Target, ribulose-phosphate 3-epimerase from Lachnospiraceae: NGIKMLHVDILDGHFSPSMPLGLDTVRQLRAKTDLFFDCHVMVTEQDFFVDELLDIGVDQIVFHGETQPHIDGMINRIHAKGVKAGVALKPSTPLTEVEYVLEKCDTVLLMLINPGYAFVKGEKQVTYVDRKIRELRKMINDRGLDTKIEVDGRISPLNIETYGKEDVDIFVTGSTCIDRNNMEESLKKLNELRASVIG

Starting minibinder, 88 residues: MSELEKLTINELRRRIREVAAALEPFGLDPNVFKAKLTKDGGVRLAIWLWDGPKDESEFTPEQREERARLQAALVDLIVALINAMPEQ

The two are predicted to dock like this:
Amino acid sequence: NGIKMLHVDILDGHFSPSMPLGLDTVRQLRAKTDLFFDCHVMVTEQDFFVDELLDIGVDQIVFHGETQPHIDGMINRIHAKGVKAGVALKPSTPLTEVEYVLEKCDTVLLMLINPGYAFVKGEKQVTYVDRKIRELRKMINDRGLDTKIEVDGRISPLNIETYGKEDVDIFVTGSTCIDRNNMEESLKKLNELRASVIG
Amino acid sequence: MSELEKLTINELRRRIREVAAALEPFGLDPNVFKAKLTKDGGVRLAIWLWDGPKDESEFTPEQREERARLQAALVDLIVALINAMPEQ
Repeated sequence: NGIKMLHVDILDGHFSPSMPLGLDTVRQLRAKTDLFFDCHVMVTEQDFFVDELLDIGVDQIVFHGETQPHIDGMINRIHAKGVKAGVALKPSTPLTEVEYVLEKCDTVLLMLINPGYAFVKGEKQVTYVDRKIRELRKMINDRGLDTKIEVDGRISPLNIETYGKEDVDIFVTGSTCIDRNNMEESLKKLNELRASVIG
Repeated sequence: MSELEKLTINELRRRIREVAAALEPFGLDPNVFKAKLTKDGGVRLAIWLWDGPKDESEFTPEQREERARLQAALVDLIVALINAMPEQ
């Protein structure tokens, strides 16, 4: 099981009618591989981007609840095409945003840093990450749901140690865990960390 | 066998980072690689694509052609990396 997934973040400041670079690249890649395509859509014109991704044939679309007035309807639209649907929340967006649709979500993505600030030196995880993660896990467990919890934003080995066994299903890791000059060794170390935490 | 098929995984990743860096003025995030760690699937390499806020109309015809060339090169390198990675 080499590379099994393409993850795409799509961001805009404002919608453009031309195909964004990321969408065109995703389309070219879809034509050449059967990988699982997981797409995180951070745009104000969600209908356009979701429709394009569904046409491309991606495997999961995670959209932000904050910019979707019809969260339930969007989940239904994605599912109607046989595609997995997830809802992403900015750090300060309360979990009540997904309260009624949680059972329909394949994934809830919690952003642990403010979106668009990943490249700002000194940007840190928000101080309430622990509370939000535990509250979401409790909501899922209390209802007996299969919804996965995903986290993204300056993920550290400590985060994986702390939340990896019982709280979080999916960690998105970057430069805090991956040495760009030694990718294979970094992946090996991450695998060893996962194994030590989960058993 | 193409020239890309002869490259090691580390050489492919380095070239991908170089092309991604060259695409940064056109809106691509040069940090192309992340990993997802899952309870049941282990660690999986995720190829991170980010489309920045740049409007294509801001580019000259030469810039648009260079962007297209770099984008096609990036796609070829990513496919080669996928094919070179062992099953887990």

The site spanned two target strands and their neighbouring helices. In the starting design, binder strand 2 paired with the backbone of target Phe171 and Thr173, and strand 3 with that of target His7, Asp9 and Leu11. Binder helix 2 lay along target Leu21 to Lys32, while helix 1 met target Arg180 and Met183. All structures and binding effects here are model predictions, and experiments might show otherwise. Each design was built on and compared with the reference, the best design so far, initially the starting sequence.

Histidine in place of Gln88 was predicted to be neutral. At the binder's C-terminus, glutamine had rested against target Asn1, whereas histidine only grazed Asn1 and Lys4, suggesting that this terminal contact contributed little.

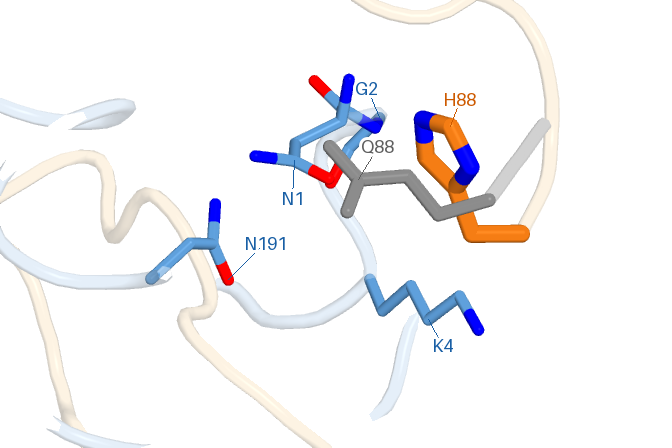
Histidine (orange) in place of Gln88 (gray), with target Asn1 and Lys4 in blue. These views use one predicted model apiece and draw its polar contacts as dashes; some don't hold up in repeat predictions, and the text doesn't count them.

With isoleucine in place of Val79, on helix 2, the prediction was also neutral. The larger side chain kept the contact with target Lys32 and reached Leu29, but elsewhere binder Ile47 lost its contact with target Leu6.

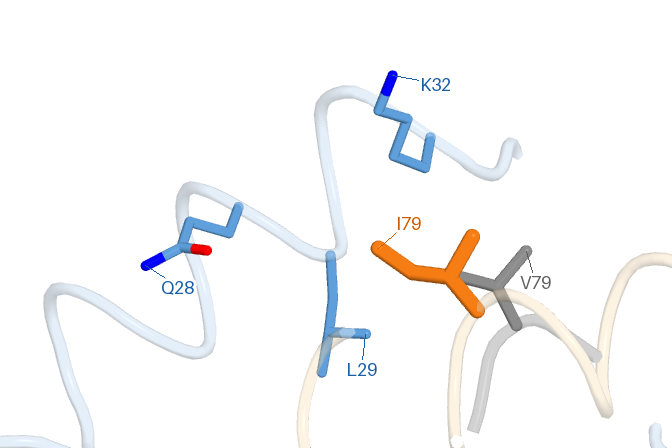
Isoleucine in place of Val79, with target Gln28, Leu29 and Lys32.

Isoleucine in place of Leu45, on strand 3, was predicted to be neutral. The side chain exchanged target Ile3 for Leu187, and one hydrophobic partner apparently served about as well as the other.

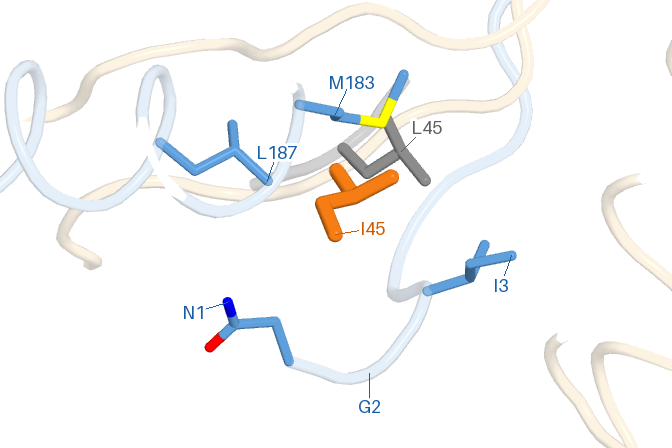
Isoleucine in place of Leu45, with target Ile3, Met183 and Leu187.

Glycine in place of Asp55 had a neutral predicted effect. Neither residue made a lasting contact with the target from this loop, which may explain why the side chain was dispensable.

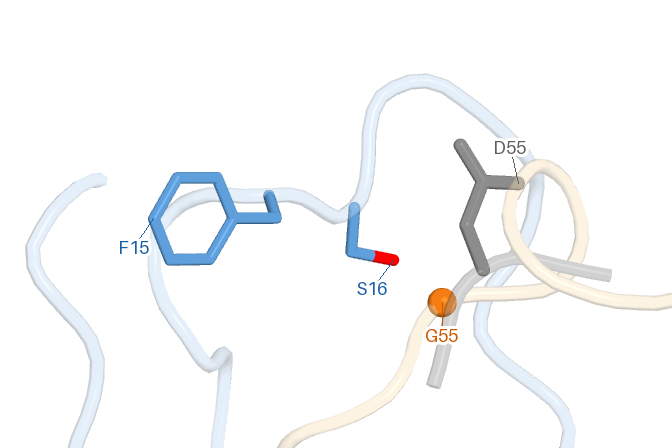
Glycine in place of Asp55, with target Phe15 and Ser16.

Lysine in place of Asn10, on helix 1, was likewise computed to be neutral. Neither engaged the target steadily. Nearby, binder Arg13 gained a salt bridge to target Glu184, while binder Gln71 lost its hydrogen bond to target Thr25.

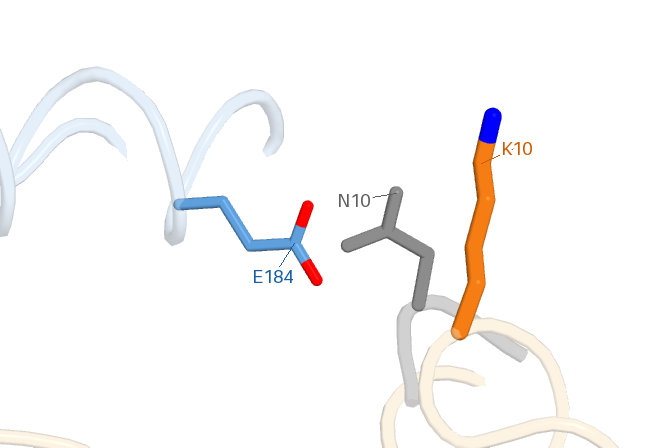
Lysine in place of Asn10, with target Glu184.

Glutamate in place of Asp51, on strand 3, was predicted to be neutral. Both acids lay against target Pro20, Leu21 and Gly22. Glutamate gave up backbone pairing with target Asp9 and Leu11 but hydrogen-bonded to the Leu21 backbone, perhaps in compensation.

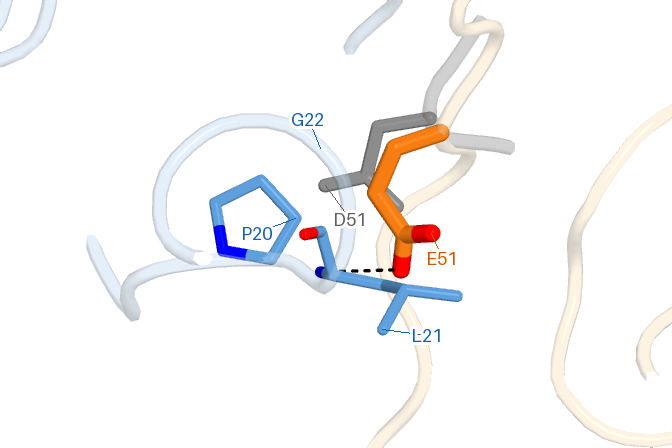
Glutamate in place of Asp51, with target Pro20, Leu21 and Gly22.

Histidine in place of Lys36, on strand 2, was predicted to be beneficial, and this design became the reference. Histidine retained lysine's contacts with target Met5, His7, Ile170 and Val172, including the hydrogen bond to His7, but lost the salt bridges to Asp38 and Glu150. A compact, mostly uncharged ring may be easier to bury in this partly hydrophobic patch, though the contacts alone did not explain the gain.

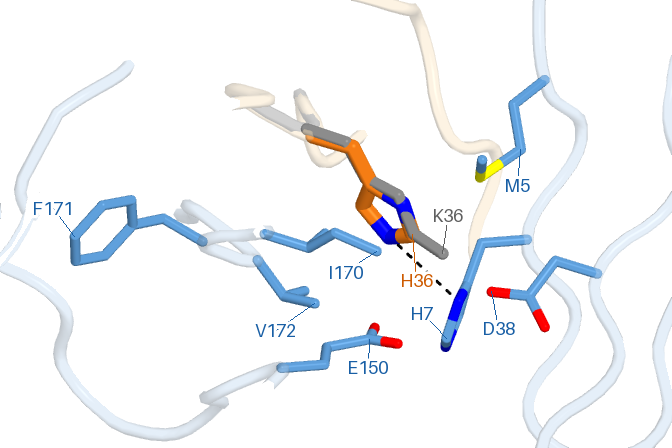
Histidine in place of Lys36, with target Met5, His7, Asp38, Glu150, Ile170 and Val172.

Leucine in place of Ala72, on helix 2, was strongly deleterious in the prediction. Both residues merely brushed target Gln28, so there was no clear local cause. Contacts were lost between binder Leu49 and target Thr25 and between binder Arg67 and target Leu21, so the added bulk may have disturbed how the binder sat against that target helix.

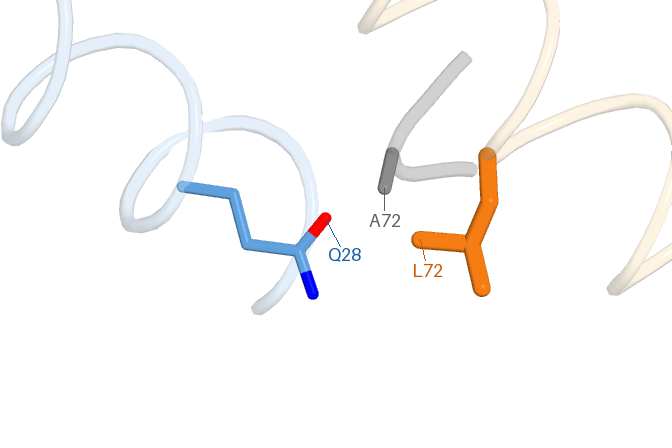
Leucine in place of Ala72, with target Gln28.

Leucine in place of Gln71 was also predicted to be strongly deleterious. From helix 2, glutamine had touched target Leu21 and hydrogen-bonded to Asp24 and Thr25. Leucine, whose side chain cannot form such bonds, scarcely reached Thr25. Since neutral designs had lost the Thr25 bond too, the likelier cost was losing the Asp24 bond or the whole set of contacts.

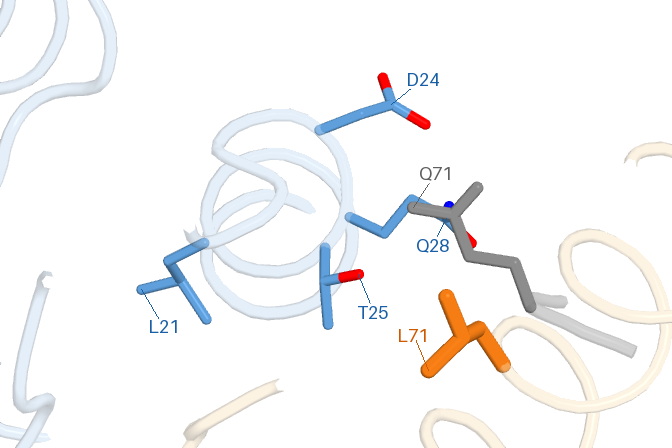
Leucine in place of Gln71, with target Leu21, Asp24 and Thr25.

Arginine in place of Leu37, together with asparagine in place of Val75, was predicted to be strongly deleterious. The design could not be placed reliably on the target, leaving its new contacts unknown. On strand 2, Leu37 had nestled among target Ile160, Phe171, Leu190 and Arg194; on helix 2, Val75 had met target Gln28, Leu29 and Lys32. Polar replacements probably suited these largely nonpolar contacts poorly, but neither edit was tested alone.

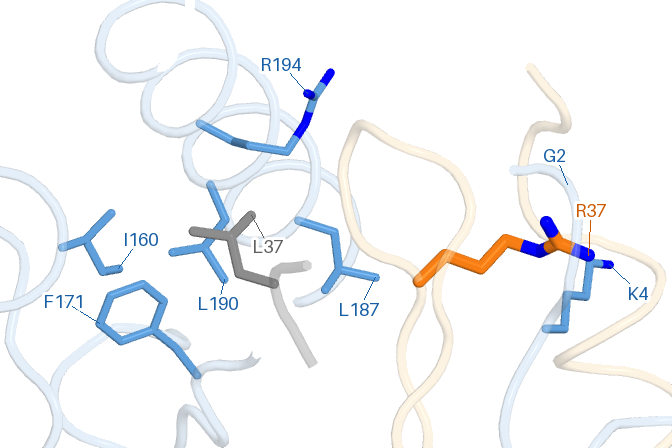
Arginine in place of Leu37, superimposed on the reference's pose, with target Ile160, Phe171, Leu190 and Arg194.

Asparagine in place of Arg44 and lysine in place of Trp50, both on strand 3, were together predicted to be strongly beneficial, and the design became the reference. Arginine had hydrogen-bonded to the backbone of target Ile3; asparagine bonded to that of Lys4 and Met5 while still touching Met5. Lysine, like tryptophan, lay against target Leu11. Elsewhere, binder Asn10 gained a contact with target Asn182, and binder His36 lost its hydrogen bond to target His7. The short amide may have fitted the target's strand edge better, but the gain could not be assigned to either edit.

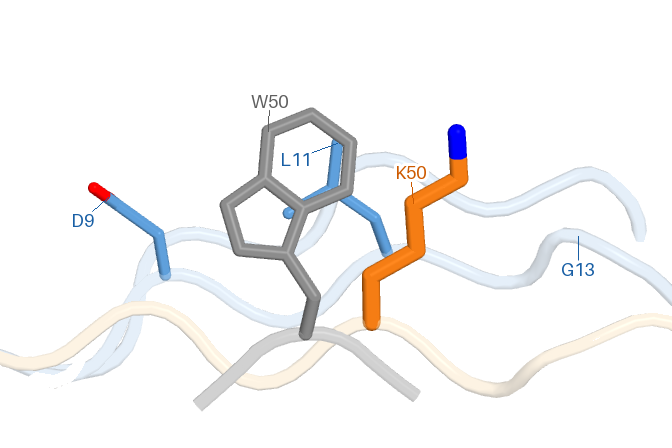
Lysine in place of Trp50, with target Asp9, Leu11 and Gly13.

Glycine in place of Phe33 had a beneficial predicted effect and was carried into the reference. In the loop before strand 2, phenylalanine had only skimmed target Met183, and glycine made similarly faint contact with Ile178 and Met183. Binder Arg13 gained a hydrogen bond to the backbone of target Asp179, while binder Lys34 and Ala35 lost some packing. A more flexible loop may have let the neighbouring segments settle differently.

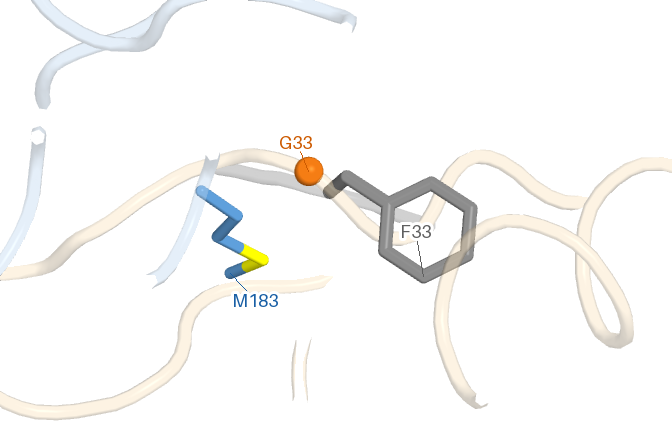
Glycine in place of Phe33, with target Met183.

A design with histidine in place of Leu45 and valine in place of Lys50 was predicted to be strongly deleterious. Histidine kept backbone pairing with target His7 and extended it to Met5, but lost leucine's packing against Leu6. Valine still touched target Leu11. Binder Leu37 and Val43 also lost packing with target Phe171 and Leu190, respectively. A polar ring at a hydrophobic position was a plausible cause, although valine's share was not isolated.

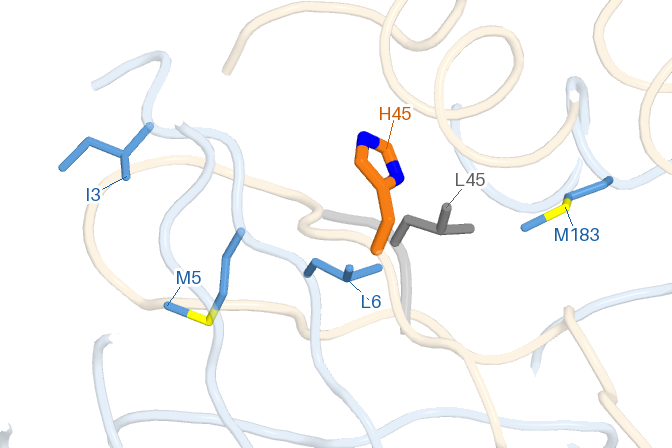
Histidine in place of Leu45, with target Ile3, Met5, Leu6 and Met183.

Glutamate in place of Lys50 was computed to be neutral, so lysine stayed. The contact with target Leu11 survived the charge reversal, suggesting that it relied on the side chain's hydrocarbon stem more than its tip.

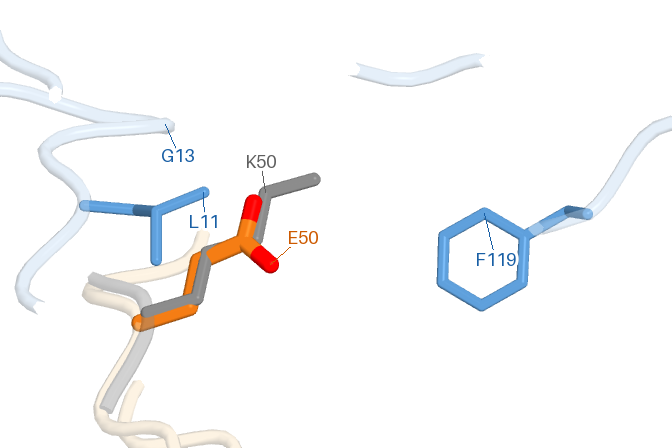
Glutamate in place of Lys50, with target Leu11, Gly13 and Phe119.

For histidine in place of Asp51, the predicted effect was deleterious. In the reference, aspartate hydrogen-bonded to the backbone of target Leu21 and Gly22 and paired through its own backbone with Leu11 and Gly13. Of these bonds histidine kept only the one to Leu11, though it still touched Pro20 and reached Phe49. An acid probably better suited the exposed backbone amides at the start of this target helix, consistent with the earlier tolerance of glutamate.

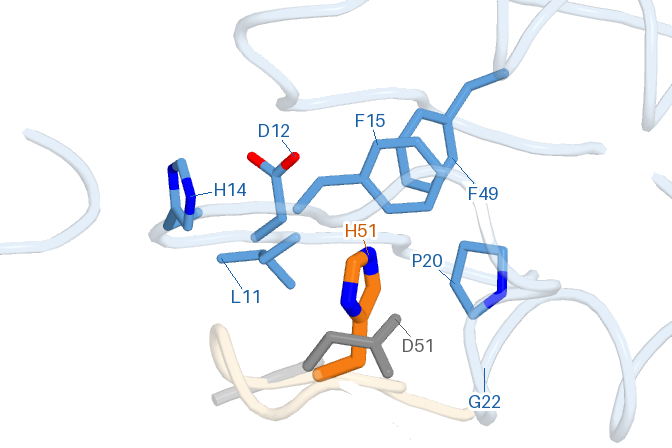
Histidine in place of Asp51, with target Leu11, Pro20, Gly22 and Phe49.

Isoleucine in place of Lys50, combined with histidine in place of Asp51, was also predicted to be deleterious. Isoleucine maintained the contact with target Leu11. Histidine here kept the bonds to target Leu11, Gly13 and Leu21, but again lacked the Gly22 bond and the packing against Leu21. Given its effect alone, histidine was the likely cause, and isoleucine did not rescue it.

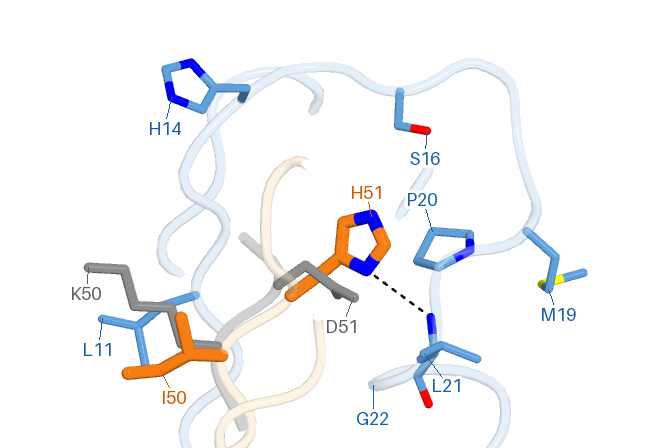
Isoleucine in place of Lys50 and histidine in place of Asp51, with target Leu11, Pro20, Leu21 and Gly22.

The best design overall carried Gly33, His36, Asn44 and Lys50, had a confidently modelled interface, and was predicted to be far better than the start: MSELEKLTINELRRRIREVAAALEPFGLDPNVGKAHLTKDGGVNLAIWLKDGPKDESEFTPEQREERARLQAALVDLIVALINAMPEQ

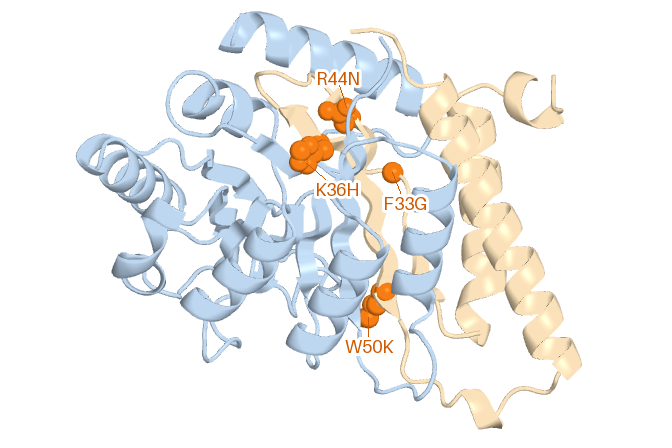
The final complex, with the target in pale blue, the binder in pale orange and side chains that differ from the start as orange spheres.

The predictions favored a binder whose strands 2 and 3 paired with the target backbone, supported by hydrophobic side chains: leucine or isoleucine at 45 and, judging from a paired edit, Leu37 and Val75. They favored hydrogen bonding from binder Gln71 to target Asp24 and Thr25, an acid at 51 facing target Leu21 and Gly22, histidine over lysine at 36, and glycine over phenylalanine at 33. Binder Asn44 and Lys50 were favored as a pair, though glutamate served about as well at 50. They disfavored leucine at binder positions 71 or 72, histidine at 51, and the combinations that put polar residues at 37 and 75 or at 45.